Target: STAS/SEC14 domain-containing protein, from Chondromyces: MFLIKVDRIRALVLCTLWGRIELDEMRRFDTEFGDALTCLQGRNIRINADFRGLKPVAPQIAEILRRRQEHALDCGATKIAEVADSEVLSLQLTRIARESGADRITRRFPTDLAARVWLLDDQA
Starting binder, a 90-residue minibinder: MSKTEEKAARLEKAAKELAEYYGSKDAEKKLGKIAKKAKKKAKKGGIKEGARQFIKDLQEYLPDPFIKEQSEDIKEEFIEKEEAEEAEEQ

Computed backbone of the complex, before any changes:
């Protein structure tokens, strides 16, 4: 399952993914997330990705995340906050961020509050 | 809890999550045994030896592209990172 919210005032993208995401649902996420990035292109984009309750992902799903992290960088993203509670998924996310180059703007947090505080802090 | 015990607990958590990914009772049993063996190895020879055993047994049990990816991720976190930290201490 997923939800995407866009705060156009702050150029903030808020996404939540949870459960066992299958490829057909992930392709819908891919389209909606891509549209959100394009809509905000050129702005100081900040992304909050809440992955609590998301199960480890298959390679095809990991590739969608990698490509969209590259896309986010191309659109002007400056901060990506990830909230995660899984060991396997956290290791997957570390690899995905390294492969996309987004690791230089990504931090992972155990809570949504910590992520939001960092994400909205203009000095980092 | 020691740093080795903490890292071994992370391998045990990873094994449980991998078992849930496959969703079978066989995976629960086999991955549970794999995690226990890795924990014993880590107690005797350190986390790098535990992680090497974990990866070996994972790939033997589940030789598919998903496990290959997870094995590389585990190697980077529990072996290569440890080796880099040890090298910096010299």
């Amino acid at each position: 399952m997923f939800l995407i919210k866009v705060d156009r005032i702050r150029a903030l993208v808020l996404c939540t993914l949870w459960g066992r995401i299958e490829l057909d649902e992930m392709r819908r996420f891919d389209t909606e997330f891509g549209d959100a990035l394009t809509c905000l292109q050129g702005r100081n984009i900040r992304i909050n990705a809440d992955f609590r309750g998301l199960k480890p992902v298959a390679p095809q799903i990991a590739e969608i995340l990698r490509r969209r992290q590259e896309h986010a960088l191309d659109c002007g993203a400056t901060k990506i906050a990830e909230v995660a509670d899984s060991e396997v998924l956290s290791l997957q996310l570390t690899r995905i961020a390294r492969e996309s180059g987004a690791d230089r703007i990504t931090r992972r947090f155990p809570t949504d509050l910590a992520a939001r505080v960092w994400l909205l802090d203009d000095q980092a | 809890m020691s740093k080795t015990e903490e890292k071994a607990a992370r391998l045990e958590k990873a094994a449980k999550e991998l078992a849930e990914y496959y969703g079978s009772k066989d995976a629960e049993k086999k991955l549970g045994k794999i995690a226990k063996k890795a924990k014993k190895k880590a107690k005797k020879g350190g986390i790098k030896e535990g992680a090497r055993q974990f990866i070996k047994d994972l790939q033997e049990y589940l030789p598919d592209p998903f496990i290959k990816e997870q094995s590389e991720d585990i190697k980077e976190e529990f072996i290569e990172k440890e080796e880099a930290e040890e090298a910096e201490e010299q």
All structures and outcomes here are computed, not measured: each verdict on binding is a prediction that rests on scoring a modeled interface.

## Trial 1: E17Q

Does E17Q, on binder helix 1, reduce the binder's affinity for the target, compared with the starting design?

Prediction: Yes, it reduces it, so the starting design remains the running best. E17 hydrogen-bonds to target S86 and to the backbone of E87 and V88, and Q17 keeps all of those contacts. What disappears is a neighbor's salt bridge, from binder E20 to target K55. The contacts at position 17 don't explain the drop; the lost charge may matter.

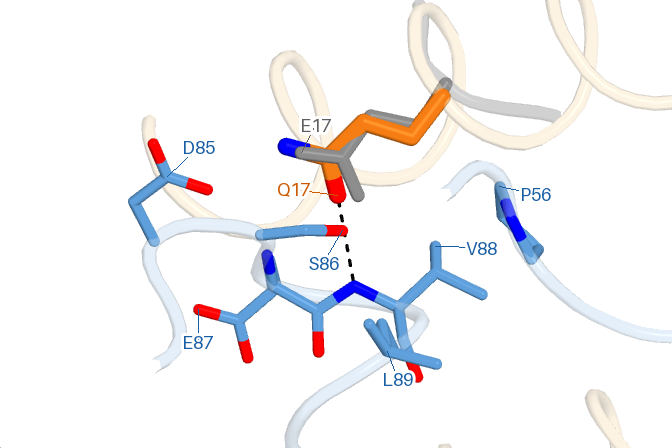
Close-up of E17Q with target residues P56, D85, S86, E87, V88 and L89; the old side chain is gray, the new one orange and the target blue. In every panel, a dashed line is a polar contact in that particular model; the text counts only contacts that most of the models share.

## Trial 2: L18I

A colleague thinks that L18I, one residue along helix 1, makes the binder bind more poorly than the running best. Is that so?

Prediction: No, it binds more strongly, and this candidate becomes the running best. L18 packs against target V88, while I18 only grazes it. Nearby, binder Y21 now also packs against target A58. That extra contact may outweigh the looser one, though this is an inference.

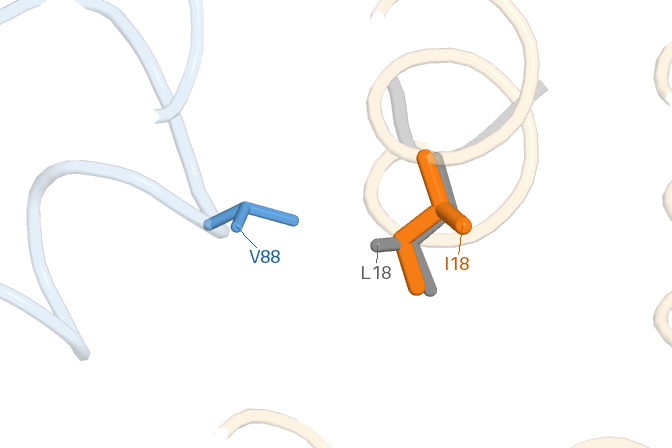
Close-up of L18I with target residue V88.

## Trial 3: E28K, E69Q, I74V

What's the effect on binding, of joining E28K on helix 2 with E69Q and I74V on helix 4?

Prediction: Neutral; the running best stays. E28 touches nothing on the target, and neither does K28. Q69 still packs against target P59 and R95 but gives up the salt bridge to R95. I74 had a faint contact with target L91, which V74 loses. Nothing here shows whether one edit offsets another.

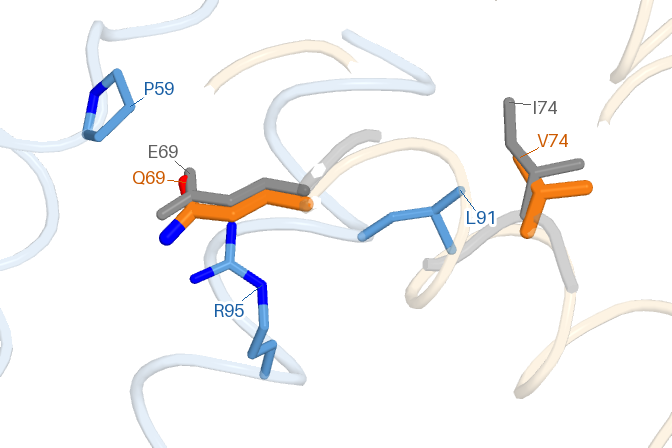
Close-up of E69Q and I74V with target residues P59, L91 and R95.

## Trial 4: P65A, E76H, E77P

All three edits sit on helix 4. Together, do they reduce the binder's affinity for the target?

Prediction: Yes, by a large margin, and the running best is kept. Before the edits, P65 lightly touches target P59, E76 forms a salt bridge with target R98, and E77 packs against target L91. Afterward the model finds no dependable placement, so no new contacts can be read. Proline is a poor fit within a helix, which may contribute, but the edits aren't separated.

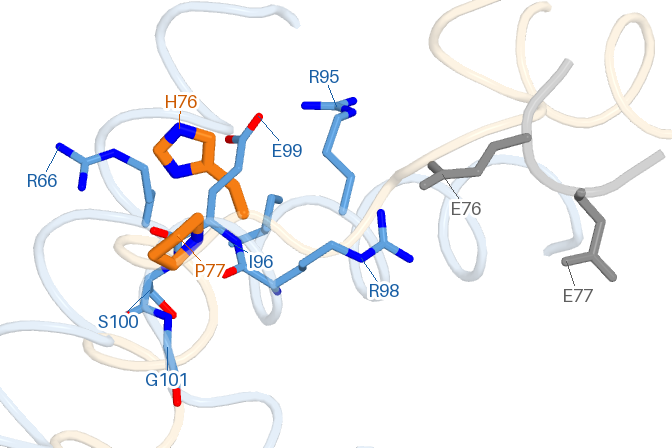
Close-up of E76H and E77P, laid onto the earlier design's pose, with target residues R66, R95, I96, R98, E99, S100 and G101.

## Trial 5: R10H, F66I, Q70K

Is a colleague right to expect poorer binding than the running best from R10H on helix 1 with F66I and Q70K on helix 4?

Prediction: Yes, your colleague is right, and the drop is large; the running best holds. R10 pairs its positive charge with target E87, F66 packs against target P56 and V57, and Q70 brushes V88, Q92 and R95. The candidate's pose can't be trusted. K70 would put a positive charge near R95, one possible cause among three edits.

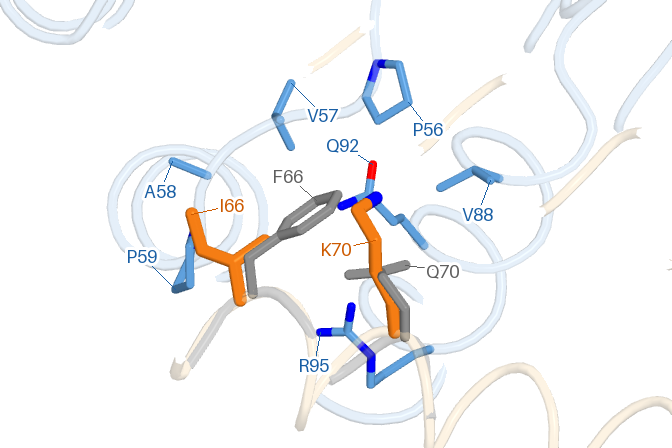
Close-up of F66I and Q70K, laid onto the earlier design's pose, with target residues P56, V57, A58, P59, V88, Q92 and R95.

## Trial 6: E20D, G50A, Q70T

What's the effect on binding, of E20D on helix 1, G50A on helix 3 and Q70T on helix 4?

Prediction: Positive; this candidate becomes the running best. E20 has a salt bridge to target K55, and its backbone hydrogen-bonds to target R20. D20 keeps both and adds a salt bridge to R20. Position 50 makes no contact before or after, and T70 keeps only a light touch on V88. The added ion pair is a plausible reason, but the edits arrive together.

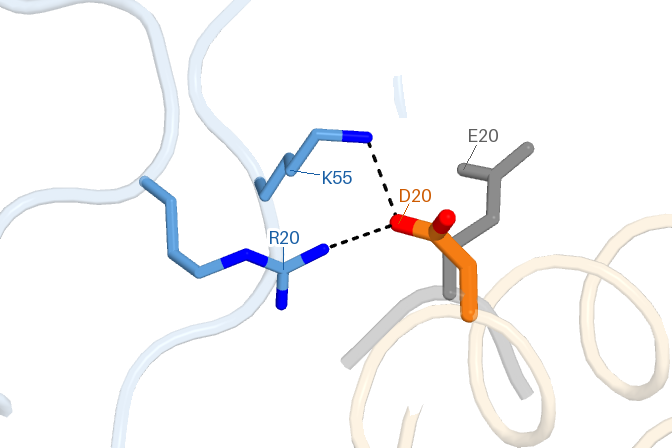
Close-up of E20D with target residues R20 and K55.

## Trial 7: K13G, A14V, E77L

Do K13G and A14V on helix 1, with E77L on helix 4, reduce the binder's affinity for the target?

Prediction: Yes, greatly, so the running best is unchanged. The K13 side chain hydrogen-bonds to the backbone of target D85 and packs against E87; G13 has no side chain and loses both contacts. V14 packs more fully on E87 and V88, L77 still packs against L91, and Y21 gains V57. The loss at 13 may outweigh these gains, though the edits aren't separated.

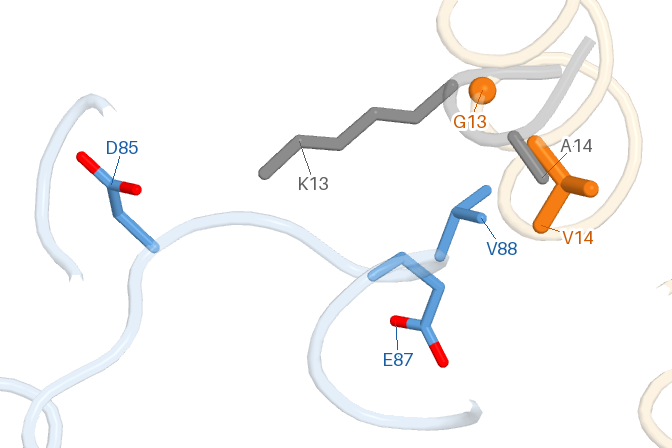
Close-up of K13G and A14V with target residues D85, E87 and V88.

## Trial 8: K13S, E17K, I18V

Three helix 1 edits come together: K13S, E17K and I18V. Does the candidate bind more poorly than the running best, as a colleague suspects?

Prediction: Yes, the suspicion holds, and the loss is large; the running best stands. K13 reaches D85 and E87, E17 bonds with the S86–V88 stretch, and I18 lightly touches V88. No reliable pose replaces them. E17K reverses a charge at a well-connected position, a possible cause that this trial can't isolate.

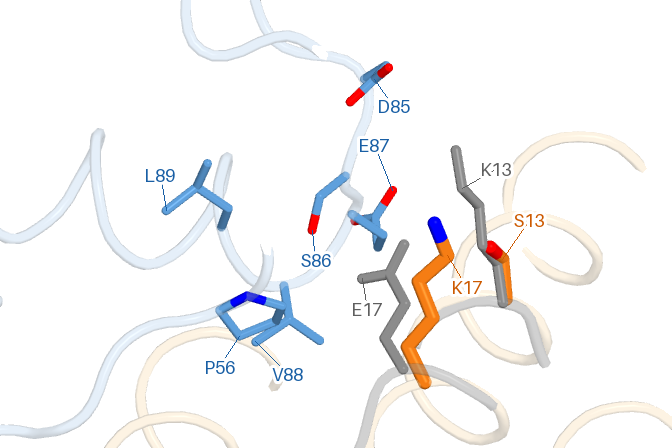
Close-up of K13S and E17K, laid onto the earlier design's pose, with target residues P56, D85, S86, E87, V88 and L89.

## Trial 9: F66A, E77D, F78M

What's the effect on binding, of F66A, E77D and F78M, all on helix 4?

Prediction: Negative, strongly so, and the running best remains. F66 now packs against target P56 and V88, E77 against L91, and F78 skims E87 and L91. The model no longer places the candidate with confidence. F66A removes a large aromatic surface, which may be part of the reason.

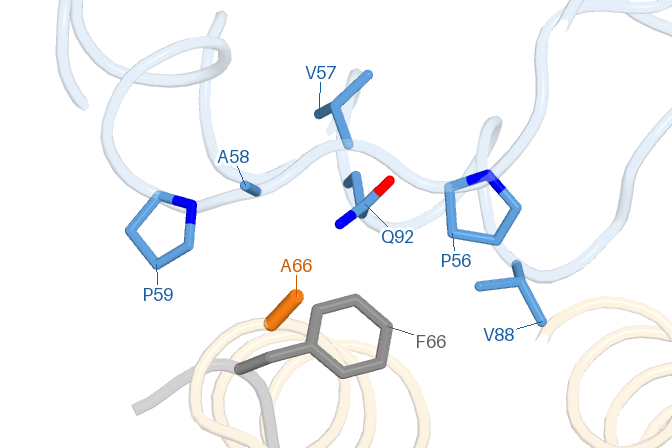
Close-up of F66A with target residues P56, V57, A58, P59, V88 and Q92.

## Trial 10: E17M

Now position 17 changes alone. Does E17M reduce the binder's affinity for the target?

Prediction: Yes, sharply, and the running best is retained. With a single edit, the loss belongs to this position. E17 hydrogen-bonds to S86 and to the backbone of E87 and V88; methionine has no charge and is a poor substitute in such bonds. The candidate settles into no trustworthy pose.

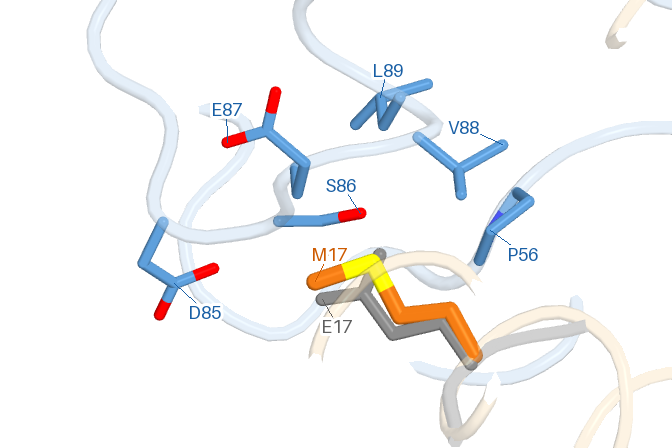
Close-up of E17M, laid onto the earlier design's pose, with target residues P56, D85, S86, E87, V88 and L89.

## Trial 11: F66K

A colleague thinks that F66K, alone on helix 4, binds the target more poorly than the running best. Do you agree?

Prediction: Yes, the colleague is right, by a wide margin; the running best stays. F66 packs against P56 and V88, whereas K66 only skims P56 and V57. Binder A14 gains packing on E87, but D20 loses its contacts with both R20 and K55. A charged chain likely suits this greasy spot less well than an aromatic ring.

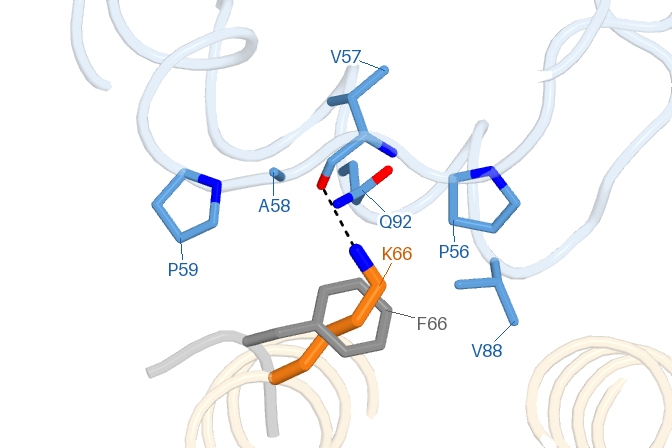
Close-up of F66K with target residues P56, V57, A58, P59, V88 and Q92.

## Trial 12: E17P

What's the effect of E17P on binding to the target?

Prediction: Negative, and heavily; the running best carries on. P17 still packs against V88 but loses every hydrogen bond E17 made. K13 also loses D85 and E87, and D20 its salt bridge to R20, while I18 gains packing on V88 and D20 on K55. Proline can't replace the acid's polar bonds, and it may disturb the helix.

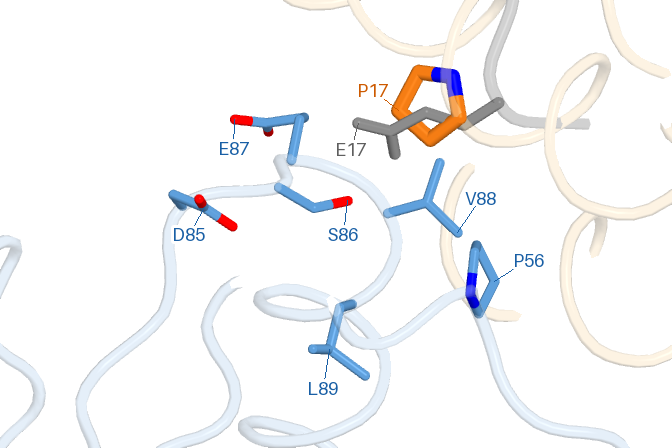
Close-up of E17P with target residues P56, D85, S86, E87, V88 and L89.

## Trial 13: R10P, E69R, F78H

Do R10P on helix 1, and E69R and F78H on helix 4, together reduce the binder's affinity for the target?

Prediction: Yes, by a lot, so the running best is kept. P10 loses the salt bridge to E87, and H78 touches only E87, no longer L91. R69 sits close to target R95, like charge beside like, though it pairs with target E99. The whole pose shifts. Charge repulsion at 69 may contribute, but the blame can't be divided.

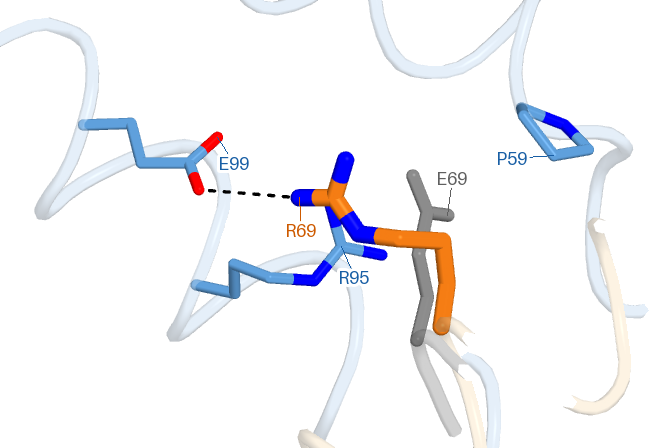
Close-up of E69R with target residues P59, R95 and E99.

## Trial 14: K13G, F66Q, F78E

Would K13G on helix 1, plus F66Q and F78E on helix 4, bind more poorly than the running best, as a colleague believes?

Prediction: Yes, much more poorly; the running best is untouched. The edits put at risk K13's contacts with D85 and E87, F66's packing on P56 and V88, and F78's light touch on E87 and L91. No confident placement emerges. Swapping two aromatic rings for polar chains may hurt, but the edits are confounded.

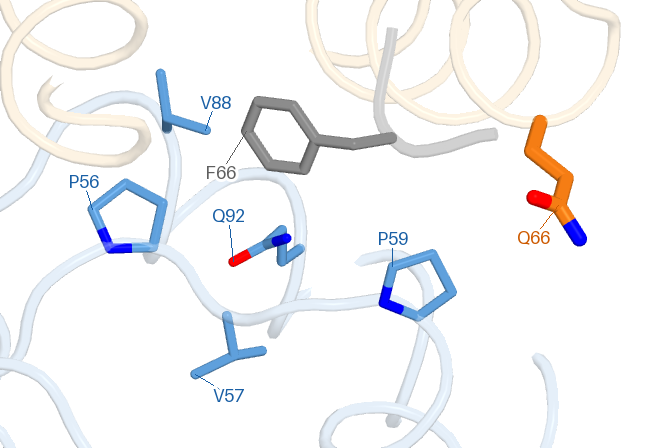
Close-up of F66Q, laid onto the earlier design's pose, with target residues P56, V57, P59, V88 and Q92.

## Trial 15: A14I, D20N, Y21D

What's the effect on binding, of A14I, D20N and Y21D, all on helix 1?

Prediction: Negative, by a large step, and the running best persists. I14 packs more fully on E87 and V88, and D21 forms a salt bridge with R20. But N20 loses all contact with R20 and K55, and D21 gives up Y21's packing on P56 and A58. Losing the charge at 20 and the ring at 21 may outweigh the gains.

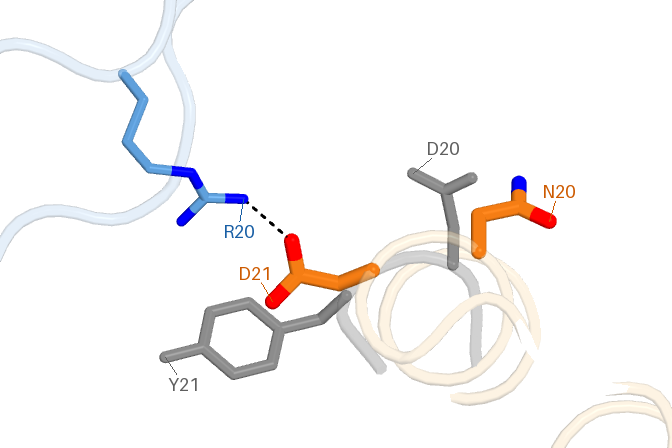
Close-up of D20N and Y21D, with the old binder laid onto the new pose, and target residue R20.

## Trial 16: E69D

Does E69D, alone on helix 4, reduce the binder's affinity for the target?

Prediction: No, it leaves it about as it is, and the running best stays. E69 packs against P59 and R95 and forms a salt bridge with R95. The shorter D69 keeps only the packing on R95. The contacts alone would suggest a loss, so they don't explain this result.

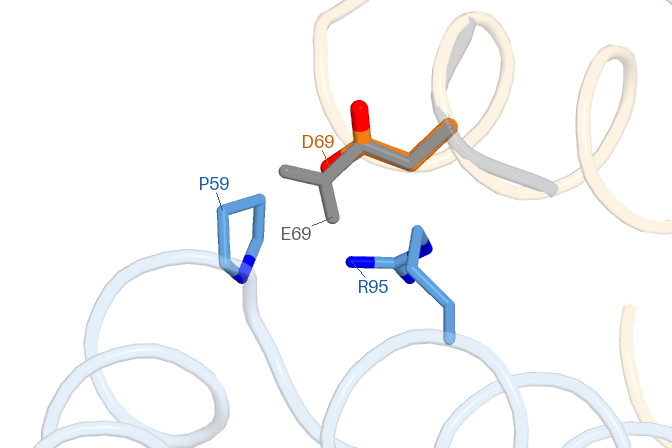
Close-up of E69D with target residues P59 and R95.

## Trial 17: A14V, D20E, E69D

A colleague thinks that A14V and D20E on helix 1, joined with E69D on helix 4, bind more poorly than the running best. Is that true?

Prediction: Yes, it is, and the running best remains. V14 packs better on E87 and V88, but E20 keeps only its backbone hydrogen bond to R20, losing the salt bridges to R20 and K55. Since E69D alone is neutral, the lost ion pairs are a likelier cause, though A14V isn't cleared.

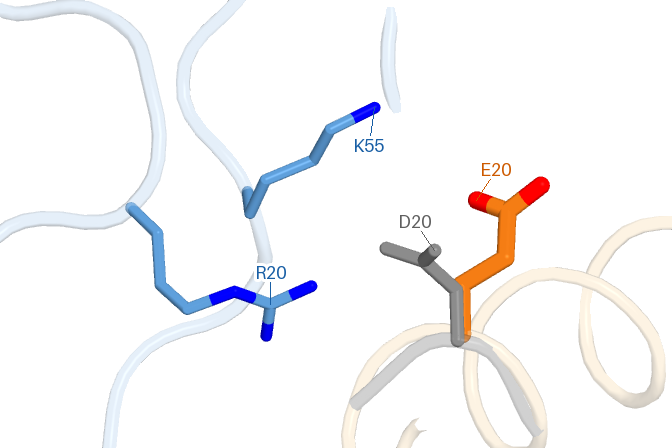
Close-up of D20E with target residues R20 and K55.

## Trial 18: E17W, I18Y, E76Y

What's the effect on binding, of E17W and I18Y on helix 1 with E76Y on helix 4?

Prediction: Negative, and severely; the running best is unchanged. At stake are E17's hydrogen bonds, I18's light touch on V88 and E76's salt bridge with R98. The candidate finds no reliable pose. Two acids give way to bulky aromatics, which can't replace their charge, but the edits aren't tested apart.

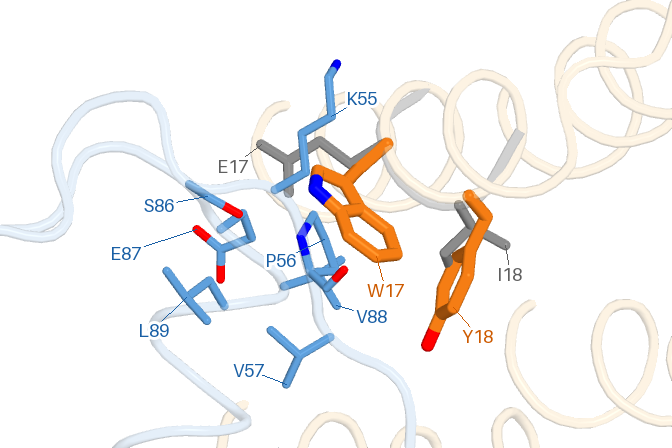
Close-up of E17W and I18Y, laid onto the earlier design's pose, with target residues K55, P56, V57, S86, E87, V88 and L89.

## What this target wants from a binder

The overall best is the candidate from trial 6, which carries L18I, E20D, G50A and Q70T and is predicted to bind far better than the start.

Final binder: MSKTEEKAARLEKAAKEIADYYGSKDAEKKLGKIAKKAKKKAKKGGIKEAARQFIKDLQEYLPDPFIKETSEDIKEEFIEKEEAEEAEEQ

The predictions favor an acid at 17, facing S86, E87 and V88: every replacement tried there does worse, three of them as single edits. They favor an aromatic at 66, against P56 and V88; lysine fails there alone, and isoleucine, alanine and glutamine fail in company. At 18, isoleucine beats leucine.

Other lessons are less certain because edits came together. Aspartate at 20 looks best for pairing with R20 and K55. Lysine at 13, arginine at 10, tyrosine at 21 and acids at 76 and 77 seem worth keeping. Position 69 tolerates aspartate, and perhaps glutamine, but arginine beside R95 looks risky. D73, which also pairs with R95, is never tested.

The things to avoid are proline in the contacting helices, lost charge at 17 and polar replacements at 66. Extra packing at 14 never rescues a candidate that loses contacts elsewhere.

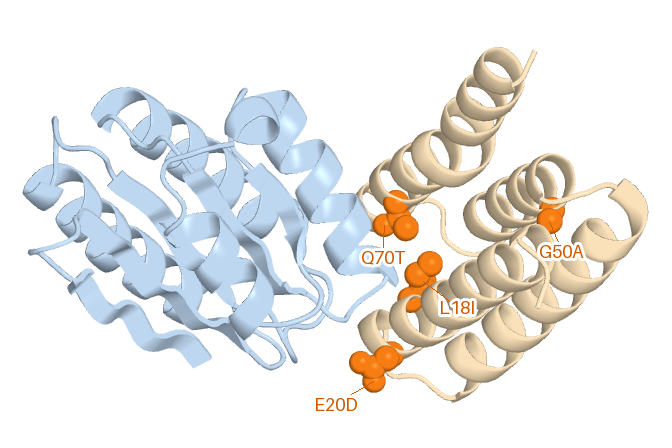
The whole final complex, with the target pale blue, the binder pale orange and the side chains that differ from the start shown as orange spheres.